# Fitting a helical minibinder to a bacterial DUF3135 protein

An exposed tryptophan offers a broad, greasy face that a binder can cover. An exposed carboxylate is comfortable in water and resists burial unless it gets a polar partner in return. The target here, a bacterial DUF3135 domain-containing protein, presents both kinds of side chain on a mostly helical surface, so a binder has to match oily and charged groups at once.

The target sequence is: MPKSSKRRDLPDESELAVNPSVWLRWYEQHLRQVHQEWAQRRRVAREDLELLLFDRSDLERTLKGLPNALSPAERRKLAKLDETLKQLAPAIRAAIPDLAEMRKSLDIPQSHWWWFLPEERTEG

The starting design, a 68-residue minibinder, is: SEDEETFEILAIMSRYVIEVIGEATGDAALKDELGRALDEVLETGDLSELKRFYRDIKIREARALAAQ

Predicted complex (target, then binder):
Amino acid sequence: MPKSSKRRDLPDESELAVNPSVWLRWYEQHLRQVHQEWAQRRRVAREDLELLLFDRSDLERTLKGLPNALSPAERRKLAKLDETLKQLAPAIRAAIPDLAEMRKSLDIPQSHWWWFLPEERTEG
Amino acid sequence: SEDEETFEILAIMSRYVIEVIGEATGDAALKDELGRALDEVLETGDLSELKRFYRDIKIREARALAAQ
Repeated sequence: MPKSSKRRDLPDESELAVNPSVWLRWYEQHLRQVHQEWAQRRRVAREDLELLLFDRSDLERTLKGLPNALSPAERRKLAKLDETLKQLAPAIRAAIPDLAEMRKSLDIPQSHWWWFLPEERTEG
Repeated sequence: SEDEETFEILAIMSRYVIEVIGEATGDAALKDELGRALDEVLETGDLSELKRFYRDIKIREARALAAQ
């Protein structure tokens, strides 16, 4: 049986679910680490790339509920991070060859363009 | 520091997994597995098992939502 005590004081889950700035910080830290690894080694673990895709989707869902929660500076940061994520399209293609099947089975909406990066469609 | 912020975010996400997913399923083994992954991070600084565990949970959650 697992122990019932928690290891650390943690924020309430309701704060996590509705705080886009927390999701933005996580997305930033993980993306920069993965991007640096790709730049140095040209090989990134599949699970790191899958997590980035889920993290960006979770961030988007929190923003749909709170569209003005990010400051102008945070929105500019998000735009720059999204450009960095696009640079990982080759890494995603190499590590997740079944991405199209995966996103179909998970019913990923087309508005979550990051799941479609390996197809290299023009961005607008 | 960035290392402290990374641990904080992972702890928040881990608690979300424990409290939301563990209670909904009653899966004590899931809570134990997460505890072991957190212990590994604290002992070695290696996030690999925690990332694997969290990734598996996110896929499971997404599949459940897609089936609704």

At the outset, the binder's first helix lies against the target's Trp23, Trp26 and the stretch from Leu10 to Leu16. Its third helix runs along the target's Leu51, Phe54 and Leu106 and pairs with nearby acidic residues. Each step makes one substitution in the baseline, meaning the best design so far. All structures and outcomes are computed rather than measured, with each effect judged by comparing predicted interfaces.

## Step 1: Lys58His

The binder's Lys58, in the third helix, rests against the target's Phe54 and forms a salt bridge with the target's Asp58. Replacing it with histidine is predicted to diminish binding.

The variant cannot be placed reliably on the target, so its contacts are unknown. Histidine is shorter than lysine and mostly neutral, which probably costs the salt bridge. Lys58 stays.

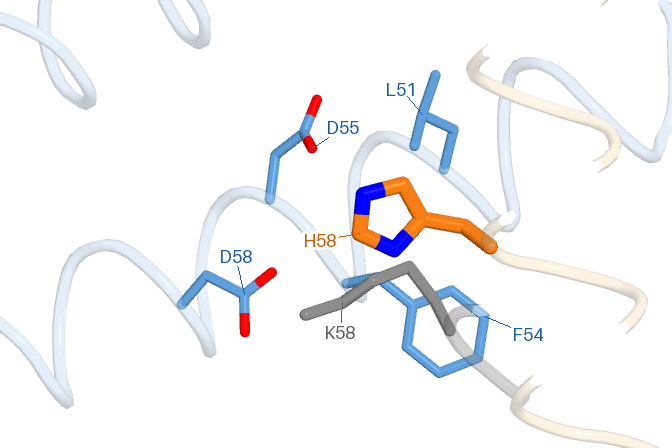
Lys58His near the target's Phe54 and Asp58, with the old side chain in gray, the new one in orange and target residues in blue. Only one of the repeated predictions is pictured each time, with dashes for its possible hydrogen bonds; a bond that most other predictions lack is treated as absent in the text.

## Step 2: Met13Ile

In the first helix, the binder's Met13 lies on the target's Trp23 and Trp26. Isoleucine, also hydrophobic but branched close to the backbone, leaves predicted binding about the same.

The modelled arrangement is too uncertain to show how it sits. Trading one greasy side chain for another seems to offer nothing here, and the baseline keeps methionine.

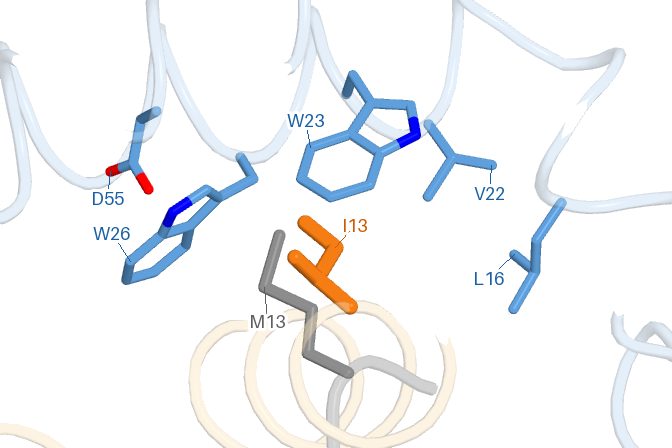
Met13Ile with the target's Leu16, Trp23, Trp26 and Asp55.

## Step 3: Lys58Asn

This step returns to the binder lysine that touches the target's Phe54 and Asp58. With asparagine in its place, binding is predicted to diminish.

Again, no dependable picture of the complex emerges. Both replacements give up length and a firm positive charge, suggesting that the position needs a hydrocarbon stem for the ring, a charged tip for the carboxylate, or both. The lysine is retained.

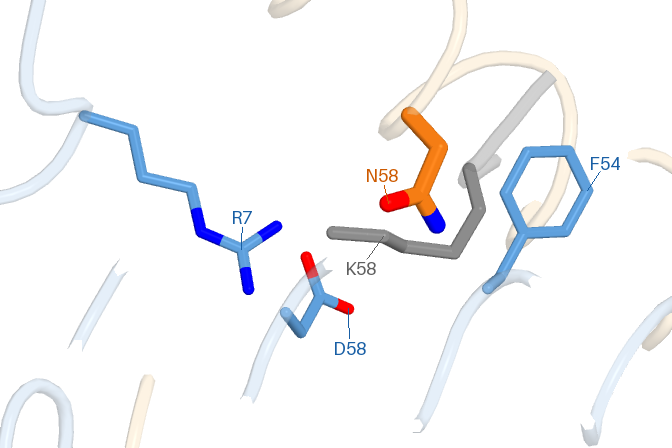
Lys58Asn alongside the target's Phe54 and Asp58.

## Step 4: Arg55Met

The binder's Arg55 contacts the target's Glu47, Glu50 and Leu51, making a salt bridge with Glu50, though it also sits near the like-charged Arg46. Methionine here is predicted to diminish binding.

Its placement is uncertain, but it keeps a long, flexible chain while dropping the charge. Pairing with Glu50 may therefore be worth more than any relief from the target's Arg46. Arginine remains.

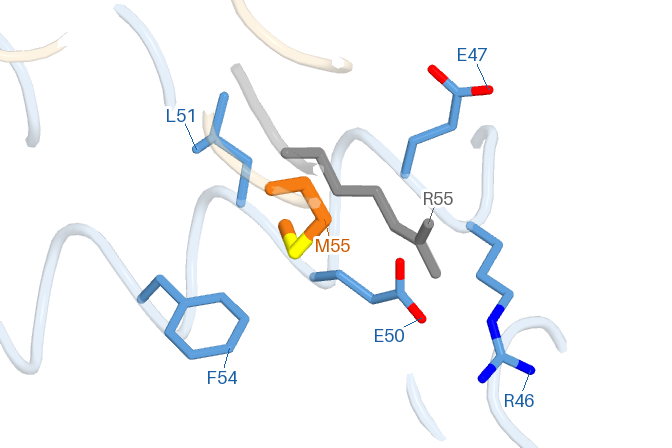
Arg55Met among the target's Arg46, Glu47, Glu50 and Leu51.

## Step 5: Arg15Pro

Arg15, in the binder's first helix, donates a hydrogen bond to the backbone of the target's Pro11 and touches its Asp12. A proline makes little difference to predicted binding.

That is surprising, because proline cannot donate this bond and tends to disrupt helices. With no trustworthy model of the complex, the tolerance goes unexplained, and the substitution is not adopted.

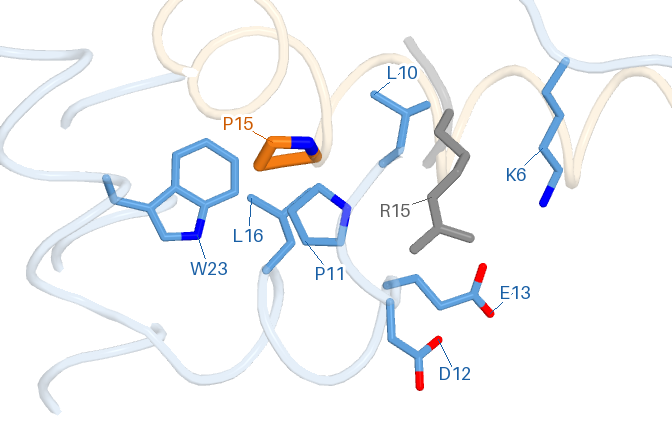
Arg15Pro, with the variant laid onto the earlier design's pose, near the target's Leu10, Pro11 and Asp12.

## Step 6: Phe7Glu

The binder's Phe7 belongs to the first helix but has no consistent contact with the target. Predicted binding is essentially unchanged when it becomes glutamate.

Glu7 finds no lasting partner either, although the binder's Ile9 picks up the target's Gln29. Even a drastic chemical change apparently matters little away from the interface. The baseline stands.

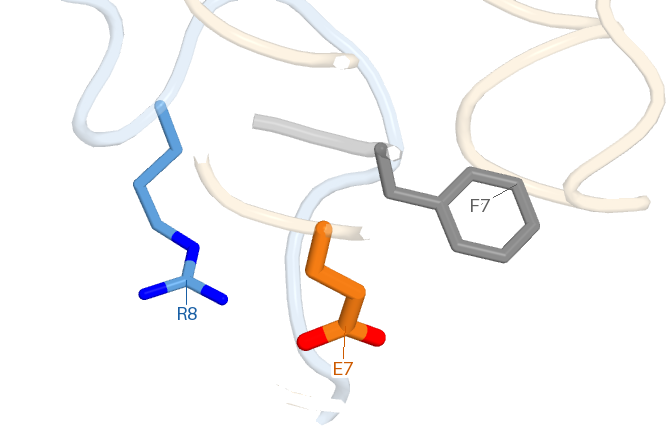
Phe7Glu with the target's Arg8.

## Step 7: Glu2Asp

Near the binder's N-terminus, Glu2 also lacks a regular partner on the target. Shortening it to aspartate has no clear effect on predicted binding.

Asp2 keeps the charge and likewise stays out of steady contact, so there is probably little to gain or lose. Glutamate is kept.

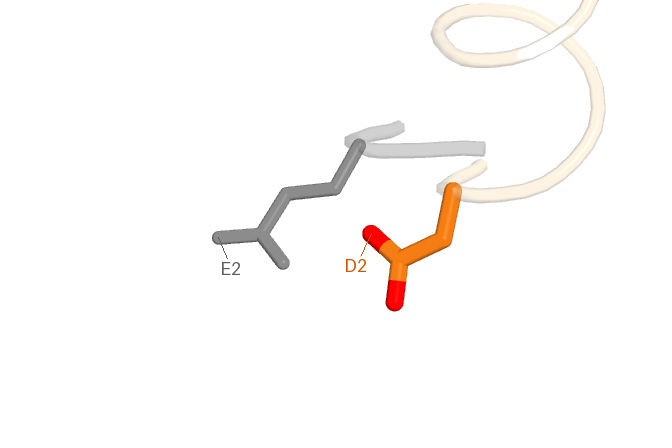
Glu2Asp, with the old binder laid onto the new pose and no target residue close enough to be drawn.

## Step 8: Ile12Met

The binder's Ile12, in the first helix, only grazes the target's Leu10. Methionine at this position is predicted to boost binding.

Met12 reaches the target's Pro11, Asp12, Glu13 and Leu16, and the binder settles into a shifted position. Its Thr6 meets the target's Trp26 and its Arg15 forms a salt bridge with the target's Glu13. Less favorably, the binder's Glu19 approaches that same acid, and its Lys51 loses touch with the target's Leu51.

A longer, unbranched side chain likely follows this surface better than isoleucine can, though the wider rearrangement may contribute. Ile12Met enters the baseline.

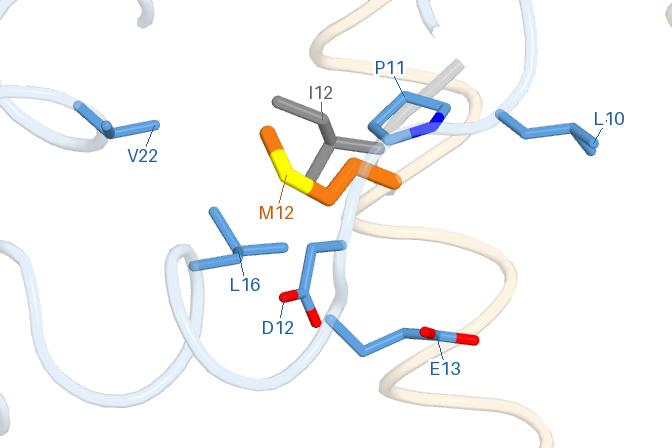
Ile12Met beside the target's Leu10, Pro11, Asp12, Glu13 and Leu16.

## Step 9: Met13Lys

In the shifted complex, the binder's Met13 touches the target's Leu16, Trp23 and Trp26. Changing it to lysine is predicted to boost binding by a large margin.

Lys13 gives up Leu16 but still lies against both tryptophans, and it adds a salt bridge to the target's Asp55. The binder's Met12 now reaches Trp26 as well, while its Thr6 and Leu10 leave that ring. In the third helix, Lys51 regains the target's Leu51 and Arg55 loses the target's Glu47.

The likely explanation is that lysine does two jobs: its hydrocarbon stem covers the aromatic rings while its charged tip pairs with the acid. Methionine and isoleucine can supply only the greasy part. Met13Lys is carried forward.

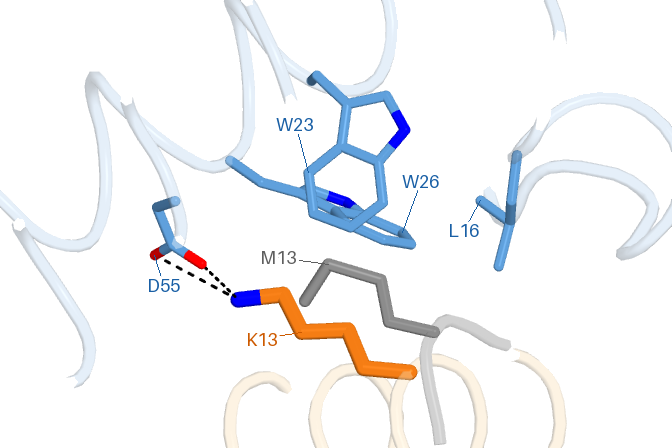
Met13Lys with the target's Leu16, Trp23, Trp26 and Asp55.

## Step 10: Ala62Tyr

Toward the end of the binder's third helix, the small Ala62 touches the target's Leu106. The much larger tyrosine is predicted to boost binding.

Tyr62 keeps Leu106 and extends to the target's Phe54 and Ile108. Its ring appears to cover a hydrophobic patch that alanine leaves open. Across the interface, the binder's Met12 trades the target's Glu13 for Leu10. The baseline now holds Ile12Met/Met13Lys/Ala62Tyr.

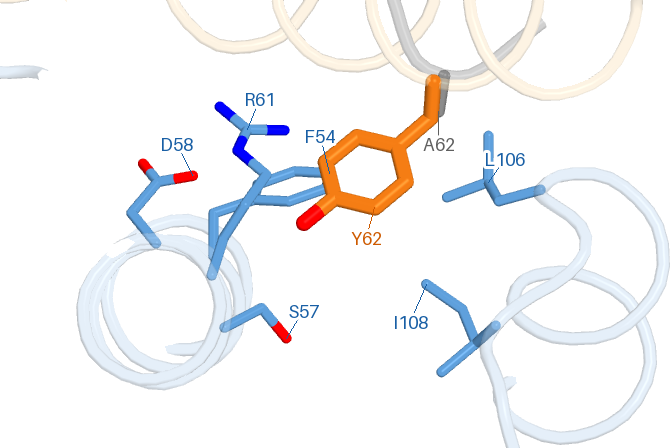
Ala62Tyr near the target's Phe54, Leu106 and Ile108.

## Step 11: Tyr62Phe

The binder's Tyr62 sits against the target's Phe54, Leu106 and Ile108. Removing its hydroxyl to give phenylalanine leaves predicted binding at about the same level.

Phe62 touches the same residues, which suggests that the ring supplies the benefit over alanine and the hydroxyl adds little. Tyrosine stays in the baseline.

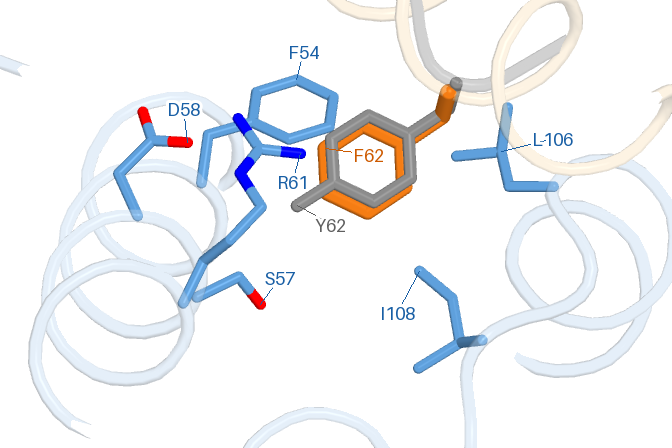
Tyr62Phe with the target's Phe54, Leu106 and Ile108.

## Step 12: Arg63Lys

Next door, the binder's Arg63 just brushes the target's Ser105 and Leu106. Predicted binding hardly moves with lysine in its place.

Lys63 retains only a faint contact with Ser105. Both side chains are long, positive and marginal to the interface, which probably makes them interchangeable. The substitution is set aside.

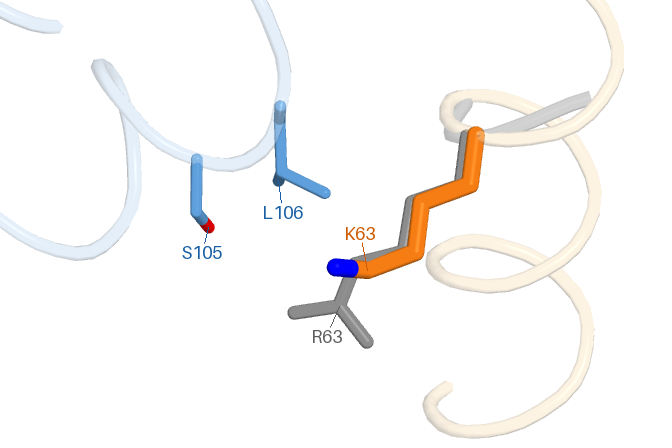
Arg63Lys next to the target's Ser105 and Leu106.

## Step 13: Ile9Leu

Ile9, in the binder's first helix, leans on the target's Trp26. Its isomer leucine is predicted to diminish binding.

Leu9 still touches Trp26, and the binder's Glu19 even moves away from the like-charged Glu13 of the target, so the contacts do not explain the loss. Isoleucine's branching may simply fit the ring better. Ile9 is retained.

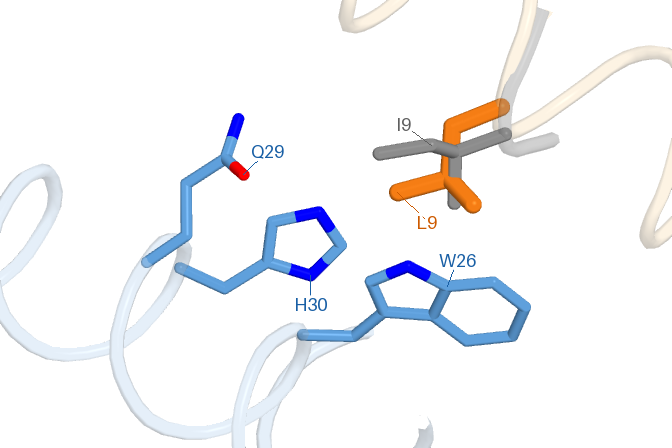
Ile9Leu by the target's Trp26, Gln29 and His30.

## Step 14: Ala66Lys

Close to the binder's C-terminus, Ala66 makes only glancing contact with the target's Asp107. Lysine here produces no appreciable change in predicted binding.

Lys66 lies against Asp107 without forming a salt bridge, and at the far end the binder's Thr6 gains a hydrogen bond to the target's Gln33. Placing a positive residue beside an acid is evidently not enough, perhaps because this edge remains open to water. Alanine stays.

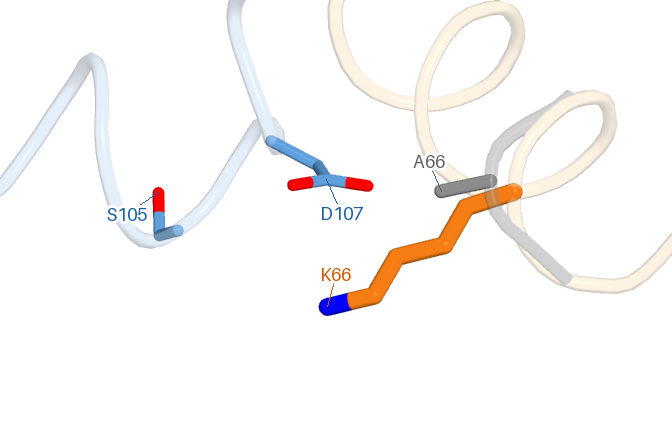
Ala66Lys with the target's Ser105 and Asp107.

## Step 15: Glu5Leu

Early in the first helix, the binder's Glu5 skims the target's Gln29. Binding is predicted to diminish when it becomes leucine.

Leu5 contacts the target's Leu10, while the binder's Met12 leaves that residue for the target's Glu13, and the binder's Arg15 forms a salt bridge with Glu13. The new leucine may be displacing a useful contact instead of adding one, though losing the glutamate could also matter. The baseline keeps Glu5.

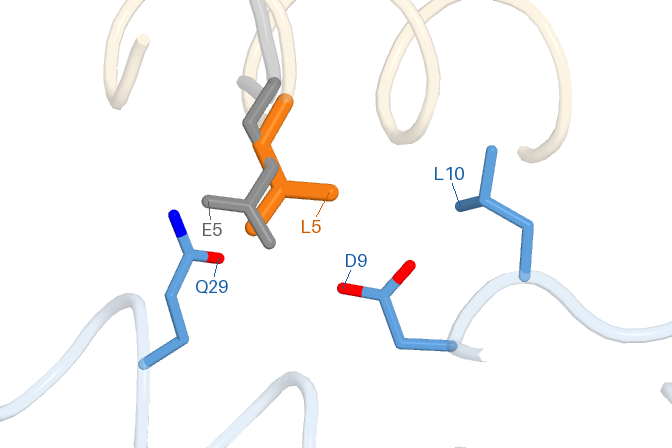
Glu5Leu near the target's Asp9, Leu10 and Gln29.

## Step 16: Glu19Arg

The binder's Glu19, in the first helix, sits close to the target's Glu13, another negative charge. Reversing the charge with arginine leaves predicted binding much as it was.

Arg19 touches the target's Ser14 and makes no salt bridge with Glu13. The original repulsion may be mild, as it often is where water screens the charges. The substitution is not taken up.

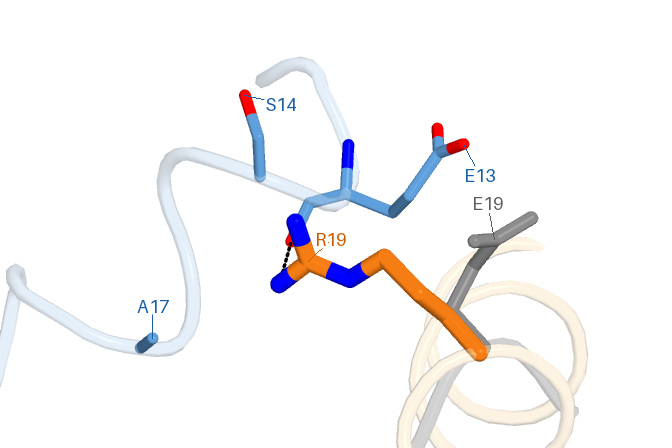
Glu19Arg with the target's Glu13, Ser14 and Ala17.

## The resulting design

The best design overall is Ile12Met/Met13Lys/Ala62Tyr. It is predicted to bind far better than the starting design, and its interface is modelled with confidence.

Its sequence is: SEDEETFEILAMKSRYVIEVIGEATGDAALKDELGRALDEVLETGDLSELKRFYRDIKIREYRALAAQ

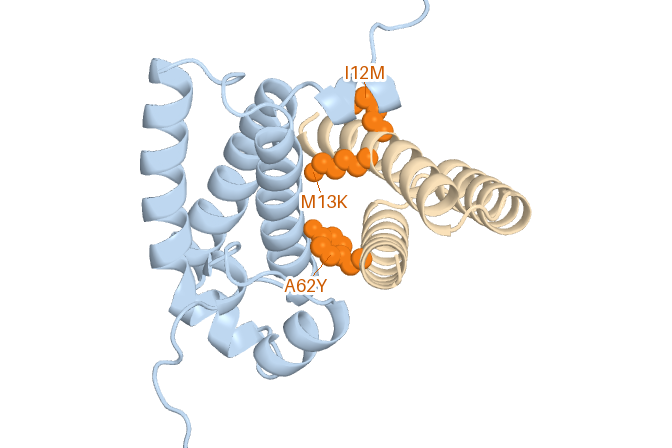
The whole final complex, with the target in pale blue, the binder in pale orange and the side chains that differ from the start as orange spheres.

## What this target wants from a binder

The predictions favor long, positive side chains where an acid adjoins a hydrophobic surface. The clearest case is the binder's Lys13, which spans the target's Trp23 and Trp26 and pairs with its Asp55. The binder's Lys58 does similar work on the target's Phe54 and Asp58, and the binder's Arg55 pairs with the target's Glu50.

Around these, the predictions favor well-fitted hydrophobic groups. Binder position 12 suits a flexible methionine against the target's Leu10, Pro11 and Trp26, and position 9 prefers isoleucine to leucine on Trp26. Position 62 suits either tyrosine or phenylalanine over the target's Phe54, Leu106 and Ile108. The binder's Tyr16, Lys51, Tyr54 and Ile59 also line the modelled interface, but their importance is untested.

The changes to avoid, by these predictions, are removing the positive charge at binder position 55 or 58 and putting leucine at position 5 or 9. The substitutions tried at peripheral positions 2, 7, 19, 63 and 66 make little computed difference, even when they bring opposite charges near each other. Added charge is favored where the side chain can both lie along the target and complete a salt bridge.